Antibody Fv variants against human prolactin-inducible protein

Target, human prolactin-inducible protein: QDNTRKIIIKNFDIPKSVRPNDEVTAVLAVQTELKECMVVKTYLISSIPLQGAFNYKYTACLCDDNPKTFYWDFYTNRTVQIAAVVDVIRELGICPDDAAVIPIKNNRFYTIEILKVE

Starting Fv, with each chain numbered sequentially: VH: EVQLVESGGGLVQPGGSLRLSCAASGFTFSKYNMNWVRQAPGKGLEWVGEITNDVSLYTTHYAESVKGRFTISRDDSKNSLYLQMNSLKTEDTAVYYCARLRDLLMTILNGRGLEQPWGQGTTVTVSS VL: DIVMTQTPLSLSVTPGQPASISCKSSQSLLYSAGRNLLNWVLQKPGQSPQRLIYEASKRDSGVPDRFSGSGSGTDFTLKISRVEAEDVGVYYCMQYFQHYTFGQGTKLEIK

Backbone model:
């Protein structure tokens, strides 16, 4: 079986536009297409450095019947591109009994949105 | 297979104008930020300006030494980058290169910084 | 804008001897707790610049292991453990955090 089966990014919600220094909540929803669990690390990347909890990185066990949602709060005074990134990683102690796939290749999934500041 | 070909250089008097072109092939042009870099005779490399990619909405940024005199534009349907140079000064004499650069997101995801290859450049000489 | 400052601007080195070049940036080049967006590049006479080091410390494909980069944030160093004749040219540190910005260059010559 192909153990590089897809992570689905169900949605990555950020506002289309905000005023300078409005508080922004970014919401990422992911699920796996595999019948096995995987350890995922989720984080945001931006085209310019951002403040706040934007830089927090989550580590979670993602299983086929347990989609996950992740949240970030941040501020910006300039228009910015933001990538939501999901890395499938090998890390012990995250999934029950360490029963998680071991990533070989194609272990990074992402989507990009633009946050306009007007 | 990546190619960048600069053209439009020449001899011009101070106060004159030139328009440089860069023809790109071998990559998805619209996804890259495009930069102009120059090198005066016997001097170091100097960044001139940048126009960002389609996702970054084609914003432009310029070095202070050229701001207000130079204008960068691009035509993604023609895979072409342009530099309009007005009010030229003798200190603008240089070989001008176009260079692509991944935006910050793609740099973090899979980039190594300096993109290769560069073109041969086009020579601009500003003298009386 | 980010300003890159290199020292020294010129080196004359006996073949087989080490060389060291320092680079300082006016702003941190460290992205997301581990990535320093700094290149070391070499421009050989008559050629376009070529990448030697990326992310401050990683050698590009085909670059000999006598080249090493170190540093983080604002302070970076390129070392050549044993200079060879083919190493002549101008070395630049270059930030790629936002567009290209080059240091002044360090001209390496064989003495």
């Amino acid at each position: 079986q192909d153990n590089t089966r897809k992570i689905i990014i169900k949605n990555f919600d950020i506002p289309k536009s905000v005023r300078p220094n409005d508080e922004v909540t970014a919401v990422l929803a992911v699920q796996t297409e595999l019948k096995e669990c995987m350890v995922v690390k989720t984080y945001l990347i931006s085209s310019i450095p951002l403040q706040g909890a934007f830089n927090y990185k989550y580590t979670a066990c993602l299983c086929d019947d347990n989609p996950k949602t992740f949240y970030w709060d941040f501020y910006t005074n300039r228009t910015v591109q933001i990538a939501a990134v999901v890395d499938v990683i090998r890390e012990l102690g995250i999934c029950p009994d360490d029963a998680a796939v071991i990533p070989i290749k194609n272990n990074r999934f992402y989507t990009i949105e633009i946050l306009k500041v007007e | 297979e990546v190619q960048l070909v600069e053209s439009g250089g020449g001899l011009v008097q101070p106060g004159g104008s030139l328009r440089l072109s860069c023809a790109a092939s071998g990559f998805t042009f619209s996804k890259y930020n495009m930069n102009w870099v120059r090198q005066a005779p016997g001097k170091g490399l100097e960044w001139v300006g940048e126009i960002t990619n389609d996702v970054s909405l084609y914003t432009t940024h310029y070095a202070e030494s050229v701001k207000g005199r130079f204008t960068i534009s691009r035509d993604d349907s023609k895979n072409s980058l342009y530099l309009q140079m007005n009010s030229l000064k003798t200190e603008d004499t240089a070989v001008y290169y176009c260079a692509r650069l991944r935006d910050l997101l793609m740099t973090i995801l899979n980039g190594r910084g300096l993109e290769q290859p560069w073109g041969q450049g086009t020579t601009v000489t500003v003298s009386s | 804008d980010i300003v890159m400052t290199q020292t020294p601007l010129s080196l004359s080195v006996t073949p087989g001897q080490p060389a060291s070049i320092s680079c300082k940036s006016s702003q941190s080049l460290l992205y997301s707790a581990g990535r320093n967006l700094l290149n070391w590049v070499l421009q050989k006479p008559g050629q376009s610049p070529q990448r030697l080091i990326y992310e401050a410390s990683k050698r590009d494909s085909g670059v000999p292991d006598r080249f090493s980069g170190s540093g983080s944030g604002t302070d970076f160093t390129l070392k050549i453990s044993r200079v060879e004749a083919e190493d002549v040219g101008v070395y630049y540190c270059m930030q790629y955090f936002q567009h290209y910005t080059f240091g002044q260059g360090t001209k390496l010559e064989i003495k």

All structures and effects on binding described here are computed predictions, plausible but not measured.

Trial 1. Heavy-chain Leu109→Tyr is predicted to be deleterious relative to the starting design, which remains the parent (the best design so far, on which each swap is made). In the parent, this CDR-H3 leucine rests against target Ile45 and Tyr110, a hydrophobic patch on the target's strands. With tyrosine, the Fv cannot be placed reliably on the target, so there are no new contacts to compare. A reasonable inference is that the patch suits a compact aliphatic side chain better than a longer aromatic one with a polar tip.

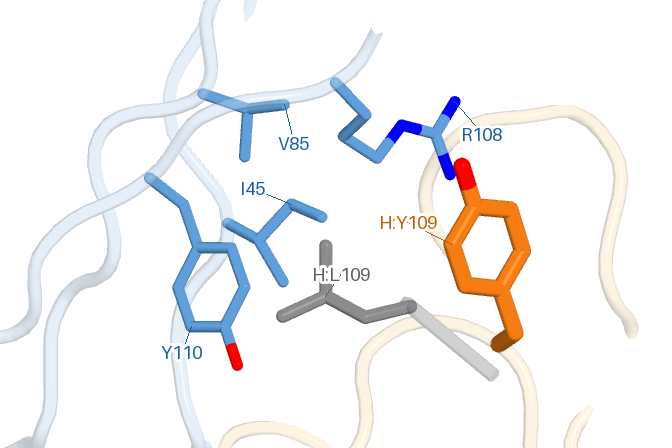
Heavy-chain Leu109→Tyr, with the old side chain in gray, the new one in orange, and target Ile45, Val85, Arg108 and Tyr110 in blue. These views use one predicted model apiece and draw its polar contacts as dashes; the description keeps to bonds found in a majority of the models.

Trial 2. Heavy-chain Ser56→Tyr + light-chain Arg35→Glu is expected to give a weaker binder, and the parent stands. Heavy-chain Ser56, in CDR-H2, has no consistent partner on the target, while light-chain Arg35, in CDR-L1, lies near another positive charge, target Arg108. Reversing the light-chain charge could in principle turn repulsion into attraction, but the variant yields no dependable binding geometry in which to check. The cost could come from either swap or from both.

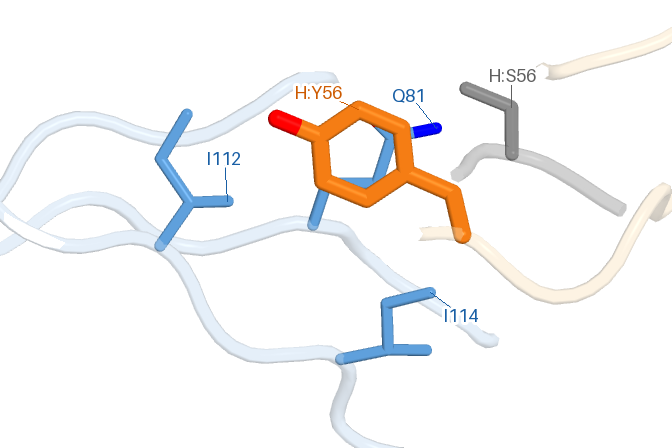
Heavy-chain Ser56→Tyr, shown with target Gln81, Ile112 and Ile114.

Trial 3. Heavy-chain Leu105→Trp is inferior by the score and is not kept. This CDR-H3 leucine is closely surrounded in the parent, touching target Ile45, Ser46, Ser47, Gln81, Ile82, Ala83 and Ile112. The tryptophan complex is too uncertain to read. A site that already fits around leucine probably lacks room for a rigid indole ring.

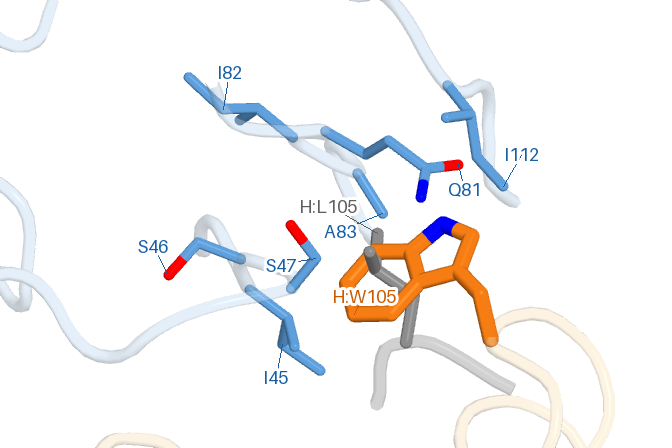
Heavy-chain Leu105→Trp among target Ile45, Ser46, Ser47, Gln81, Ile82, Ala83 and Ile112.

Trial 4. Light-chain His99→Asp is predicted to be strongly beneficial, and this variant becomes the parent. The CDR-L3 histidine makes no lasting contact, whereas aspartate forms a salt bridge with Arg78 in a target loop. The heavy chain also settles differently: its His61 now lies against target Arg78, its Leu57 against target Lys116, and its Leu104 against target Ile48. In exchange, heavy-chain Leu105 leaves target Ile82 and Ala83, and light-chain Tyr31 leaves target Ile45. Pairing the arginine with a carboxylate is the likeliest source of the gain, perhaps helped by the surrounding adjustments.

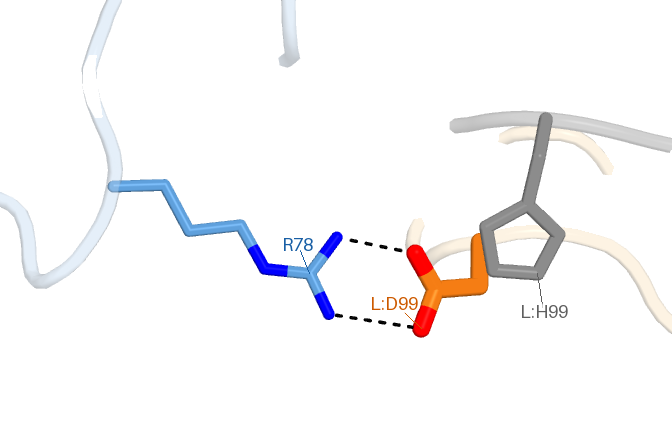
Light-chain His99→Asp beside target Arg78, with the old binder superimposed on the new pose.

Trial 5. With heavy-chain Ser56→Leu, the Fv is expected to be a stronger binder, so the swap joins light-chain Asp99 in the parent. Before the swap, and with that aspartate in place, the CDR-H2 serine hydrogen-bonds to target Gln81. Leucine gives up this bond and instead lies across target Thr79, Val80 and Gln81. A surface hydrogen bond competes with water and often adds little, so covering this stretch with a nonpolar side chain is plausibly the better trade.

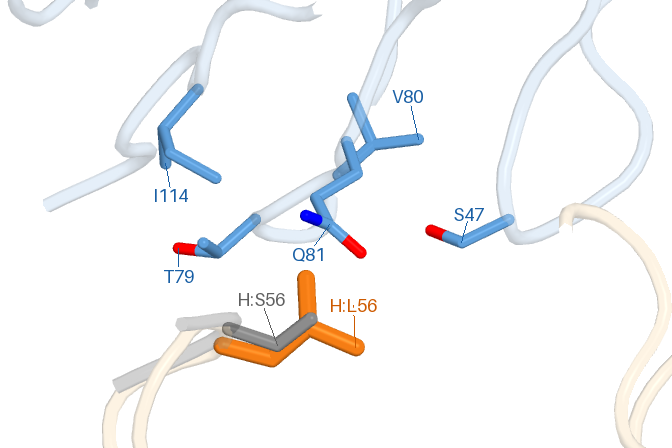
Heavy-chain Ser56→Leu with target Ser47, Thr79, Val80, Gln81 and Ile114.

Trial 6. Heavy-chain Leu109→Trp is far inferior to the parent by the score, and leucine stays. Leucine touches target Ile45, Ala83 and Tyr110, of which tryptophan retains only Ile45. Nearby, heavy-chain Met106 picks up target Ile112, and heavy-chain Ile108 picks up target Ser46 and Gln81. Further away, heavy-chain Val55 and Leu56 part from target Gln81 and Thr79 respectively, and heavy-chain His61 loses its hydrogen bond to target Arg78. Taken with the tyrosine in trial 1, this suggests that a large aromatic ring fits poorly here and can disturb contacts well beyond its own site.

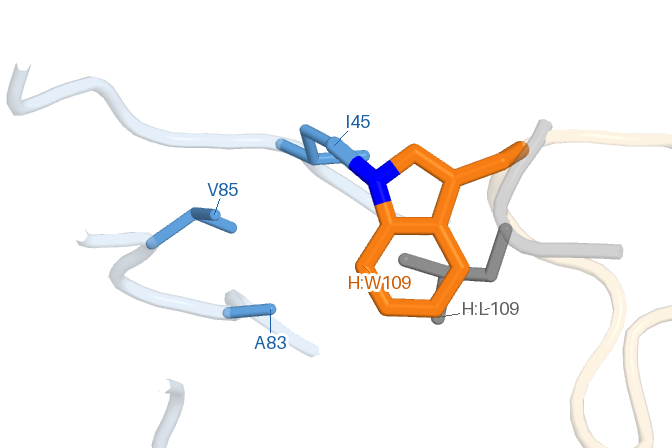
Heavy-chain Leu109→Trp near target Ile45, Ala83 and Val85, with the old binder overlaid on the new pose.

Trial 7. Heavy-chain Leu56→Ser + heavy-chain Leu104→Ser is predicted to be deleterious, leaving the parent unchanged. Back as serine, position 56 only grazes the region around target Thr79 and Gln81 that leucine covers. In CDR-H3, Leu104 lies along target loop residues Ser47, Ile48 and Pro49, and serine there loses hold of them. Heavy-chain Ile108 also leaves target Ile45. New contacts from heavy-chain Arg102 to target Ile48, heavy-chain Met106 to target Tyr110, and the heavy-chain Leu109 backbone to target Arg108 apparently do not compensate. Both swaps remove nonpolar surface, and this trial cannot divide the cost between them.

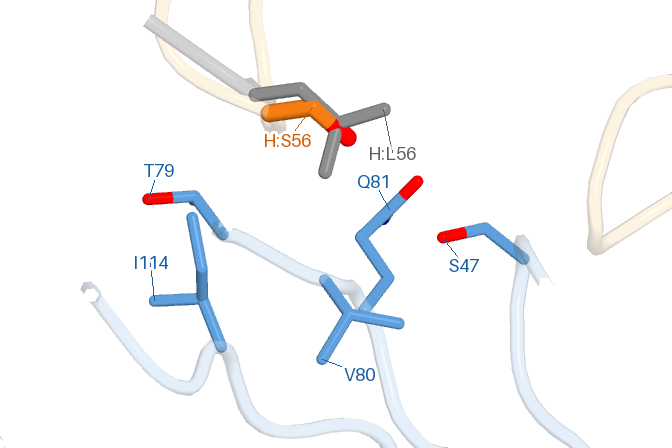
Heavy-chain Leu56→Ser with target Ser47, Thr79, Val80, Gln81 and Ile114.

Trial 8. Heavy-chain Leu104→Phe + light-chain Phe97→Ala is expected to make a weaker binder, and neither swap is carried forward. Although hydrophobic, phenylalanine at heavy-chain 104 does not take over leucine's contacts with target Ser47, Ile48 and Pro49. In CDR-L3, the Phe97 ring sits against target Pro49, which alanine scarcely reaches. The new CDR-H3 contacts of trial 7 recur, while heavy-chain Leu105 loses target Ile45 and Ser46, and heavy-chain Val55 loses target Gln81. The two swaps loosen the hold on the same target loop, which probably explains their combined cost.

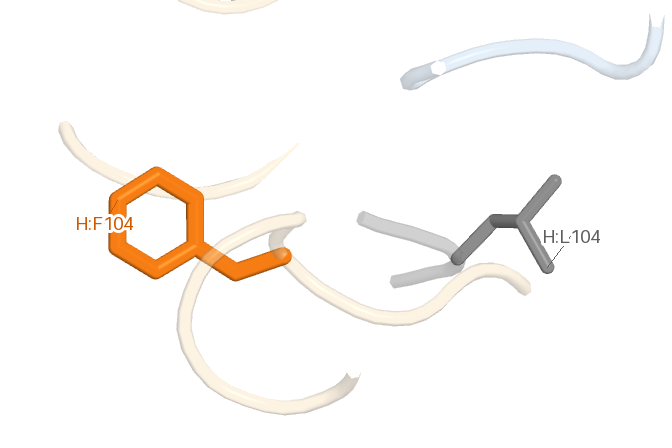
Heavy-chain Leu104→Phe, with the old binder superimposed on the new pose and no target residue near enough to draw.

Trial 9. Light-chain Ser32→Val is predicted to be neutral, so the parent keeps its serine. That CDR-L1 serine has no stable contact with the target, while valine reaches target Ile45. The added hydrophobic contact brings no evident benefit, possibly because CDR-H3 already covers much of that isoleucine.

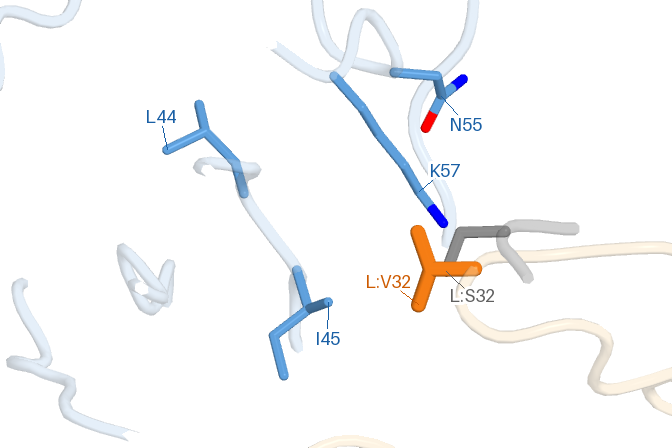
Light-chain Ser32→Val with target Leu44, Ile45, Asn55 and Lys57.

Trial 10. Heavy-chain Leu104→Met is expected to give a much weaker binder and is set aside. Leucine's fit against target Ser47, Ile48 and Pro49 gives way to a complex with no trustworthy arrangement. Methionine is similar in size and also nonpolar, but it is unbranched and more flexible, so the loop may need leucine's particular shape. The contacts do not explain why so conservative a swap costs so much.

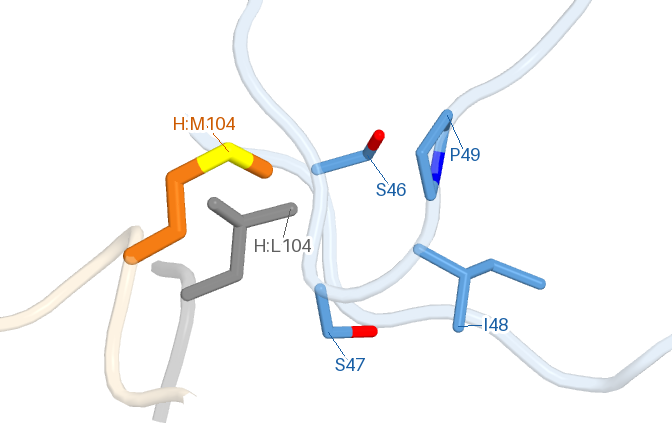
Heavy-chain Leu104→Met alongside target Ser46, Ser47, Ile48 and Pro49.

Trial 11. Heavy-chain Thr59→Tyr + light-chain Leu37→Trp is markedly inferior by the score, and the parent is retained. Heavy-chain Thr59, in CDR-H2, just brushes target Thr79, and light-chain Leu37, in CDR-L1, rests on target Pro49. With both enlarged to aromatics, the Fv has no well-defined position on the target. Crowding is a plausible cause, though it cannot be assigned to either site.

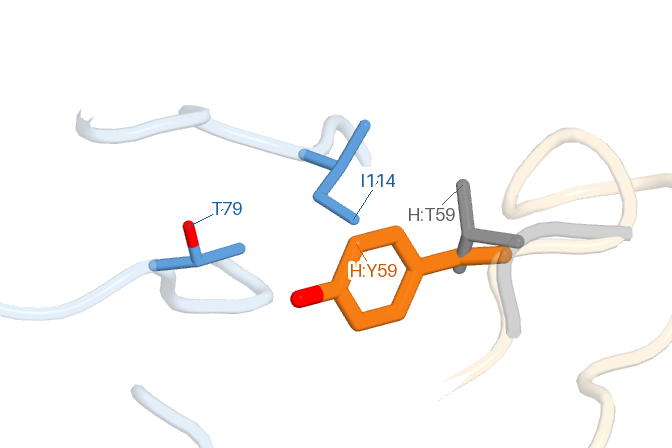
Heavy-chain Thr59→Tyr near target Thr79 and Ile114, with the old binder overlaid on the new pose.

Trial 12. Heavy-chain Leu104→Ser, this time alone, is predicted to be strongly deleterious and is not adopted. Serine again gives up target Ser47, Ile48 and Pro49, and the Fv shifts on the target. Heavy-chain Arg102 gains a hydrogen bond to the backbone of target Ser47, and heavy-chain Ile108 meets target Ser46 and Ser47. Meanwhile, heavy-chain Leu56, His61 and Leu105 lose their contact with target Thr79, hydrogen bond to target Arg78 and contact with target Ile45, respectively. The leucine therefore seems to help hold the whole interface in register. Why this swap costs more alone than as part of trial 7 is unclear from the contacts.

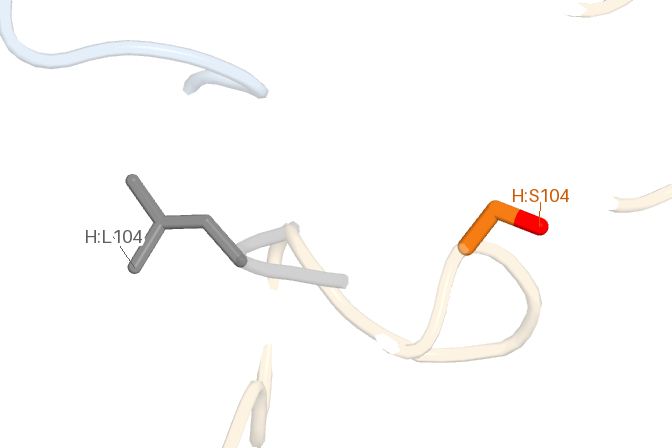
Heavy-chain Leu104→Ser, with the old binder laid over the new pose and no target residue within drawing distance.

Trial 13. Light-chain Ala33→Leu + light-chain Phe97→Tyr is superior by the score, and both swaps enter the parent. In CDR-L1, alanine only skims target Lys57, whereas the longer leucine reaches target Tyr43. In CDR-L3, tyrosine preserves the ring contact with target Pro49 and adds a hydrogen bond to target Gln51. Light-chain Ser32 also gains a hydrogen bond to target Lys57. Each swap appears to extend the interface while sacrificing little, but because they arrive together, neither can be credited alone.

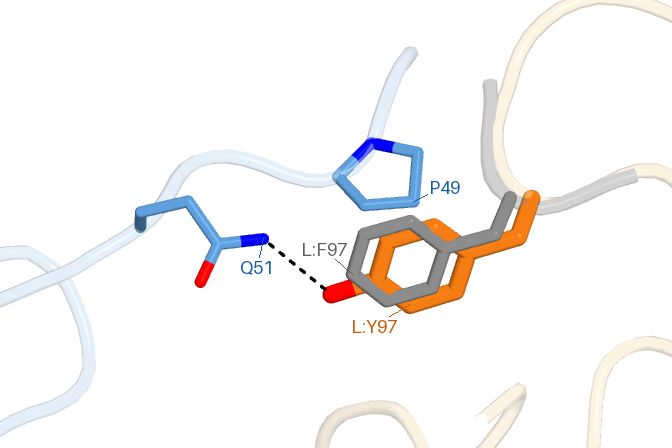
Light-chain Phe97→Tyr with target Pro49 and Gln51.

Trial 14. Light-chain Leu33→His yields what is expected to be a weaker binder, so leucine remains. Histidine keeps the contact with target Tyr43, and it also leans on target Lys57 and hydrogen-bonds to it. However, light-chain Ser32 loses its own bond to that lysine, light-chain Tyr31 loses its bond to the backbone of target Ser46, and heavy-chain Leu109 leaves target Ile112. Histidine seems to take a partner from its neighbor and unsettle other contacts, so its local gain does not help the interface as a whole.

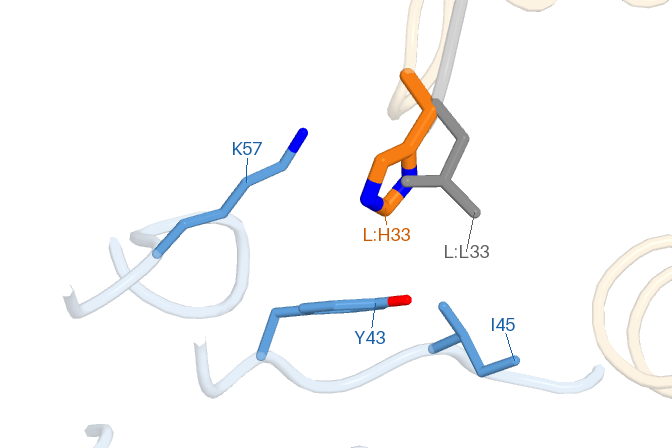
Light-chain Leu33→His with target Tyr43, Ile45 and Lys57.

Trial 15. Heavy-chain Leu104→Thr + light-chain Asp99→Tyr is predicted to be highly deleterious, and the parent stands. Threonine is shorter and more polar than the leucine that covers target Ser47, Ile48 and Pro49, and tyrosine lacks the charge for a salt bridge with target Arg78. No reliable complex emerges. Earlier trials suggest that both losses could matter, although their shares cannot be separated here.

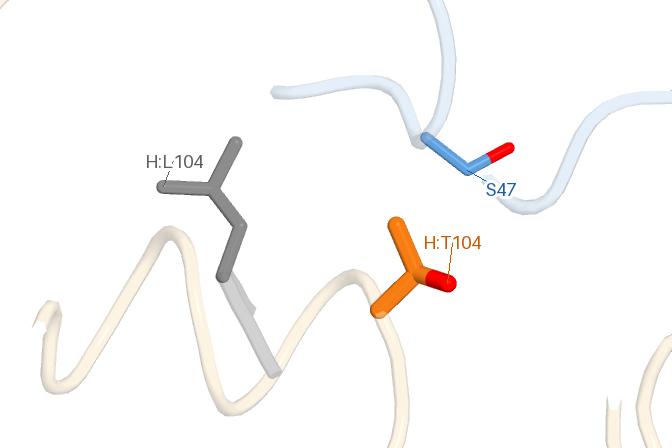
Heavy-chain Leu104→Thr near target Ser47, with the old binder superimposed on the new pose.

The best design overall is the parent from trial 13, carrying heavy-chain Ser56→Leu + light-chain Ala33→Leu + light-chain Phe97→Tyr + light-chain His99→Asp. It is expected to be a much stronger binder than the starting Fv, and its interface is predicted with confidence.

Final Fv: VH: EVQLVESGGGLVQPGGSLRLSCAASGFTFSKYNMNWVRQAPGKGLEWVGEITNDVLLYTTHYAESVKGRFTISRDDSKNSLYLQMNSLKTEDTAVYYCARLRDLLMTILNGRGLEQPWGQGTTVTVSS VL: DIVMTQTPLSLSVTPGQPASISCKSSQSLLYSLGRNLLNWVLQKPGQSPQRLIYEASKRDSGVPDRFSGSGSGTDFTLKISRVEAEDVGVYYCMQYYQDYTFGQGTKLEIK

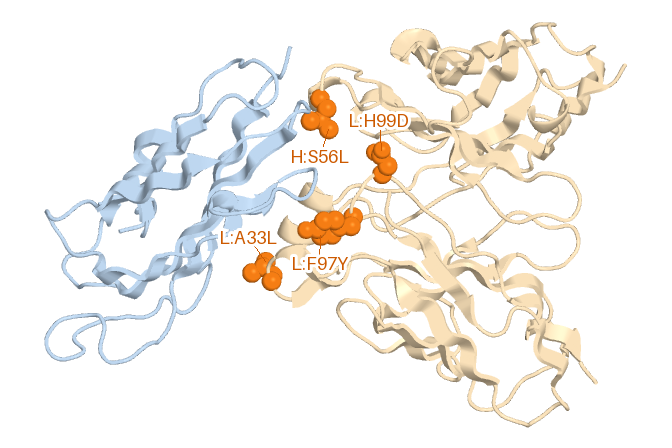
The whole final complex, with the target in pale blue, the binder in pale orange and the side chains that differ from the start as orange spheres.

Against this target, the predictions favor an aliphatic center supplied by the heavy chain. Its Leu104 lies along target Ser47, Ile48 and Pro49, while its Leu105, Ile108 and Leu109 gather around target Ile45 and together extend across the strands to target Gln81, Ala83, Tyr110 and Ile112. At heavy-chain 56, leucine is preferred to serine for covering target Thr79 to Gln81.

Around that center, the predictions favor matched polar partners. The clearest is aspartate at light-chain 99 for target Arg78, which heavy-chain His61 also engages. Tyrosine at light-chain 97, facing target Pro49 and Gln51, is favored in combination with leucine at light-chain 33, facing target Tyr43. The hydrogen bonds from light-chain Tyr31 and Ser32 to target Ser46 and Lys57 also appear worth preserving.

The predictions argue against tryptophan at heavy-chain 105, tyrosine or tryptophan at heavy-chain 109, histidine at light-chain 33, and enlarging heavy-chain 59 and light-chain 37 together. They most consistently disfavor replacing heavy-chain Leu104: every variant without it fares worse, even the one with methionine.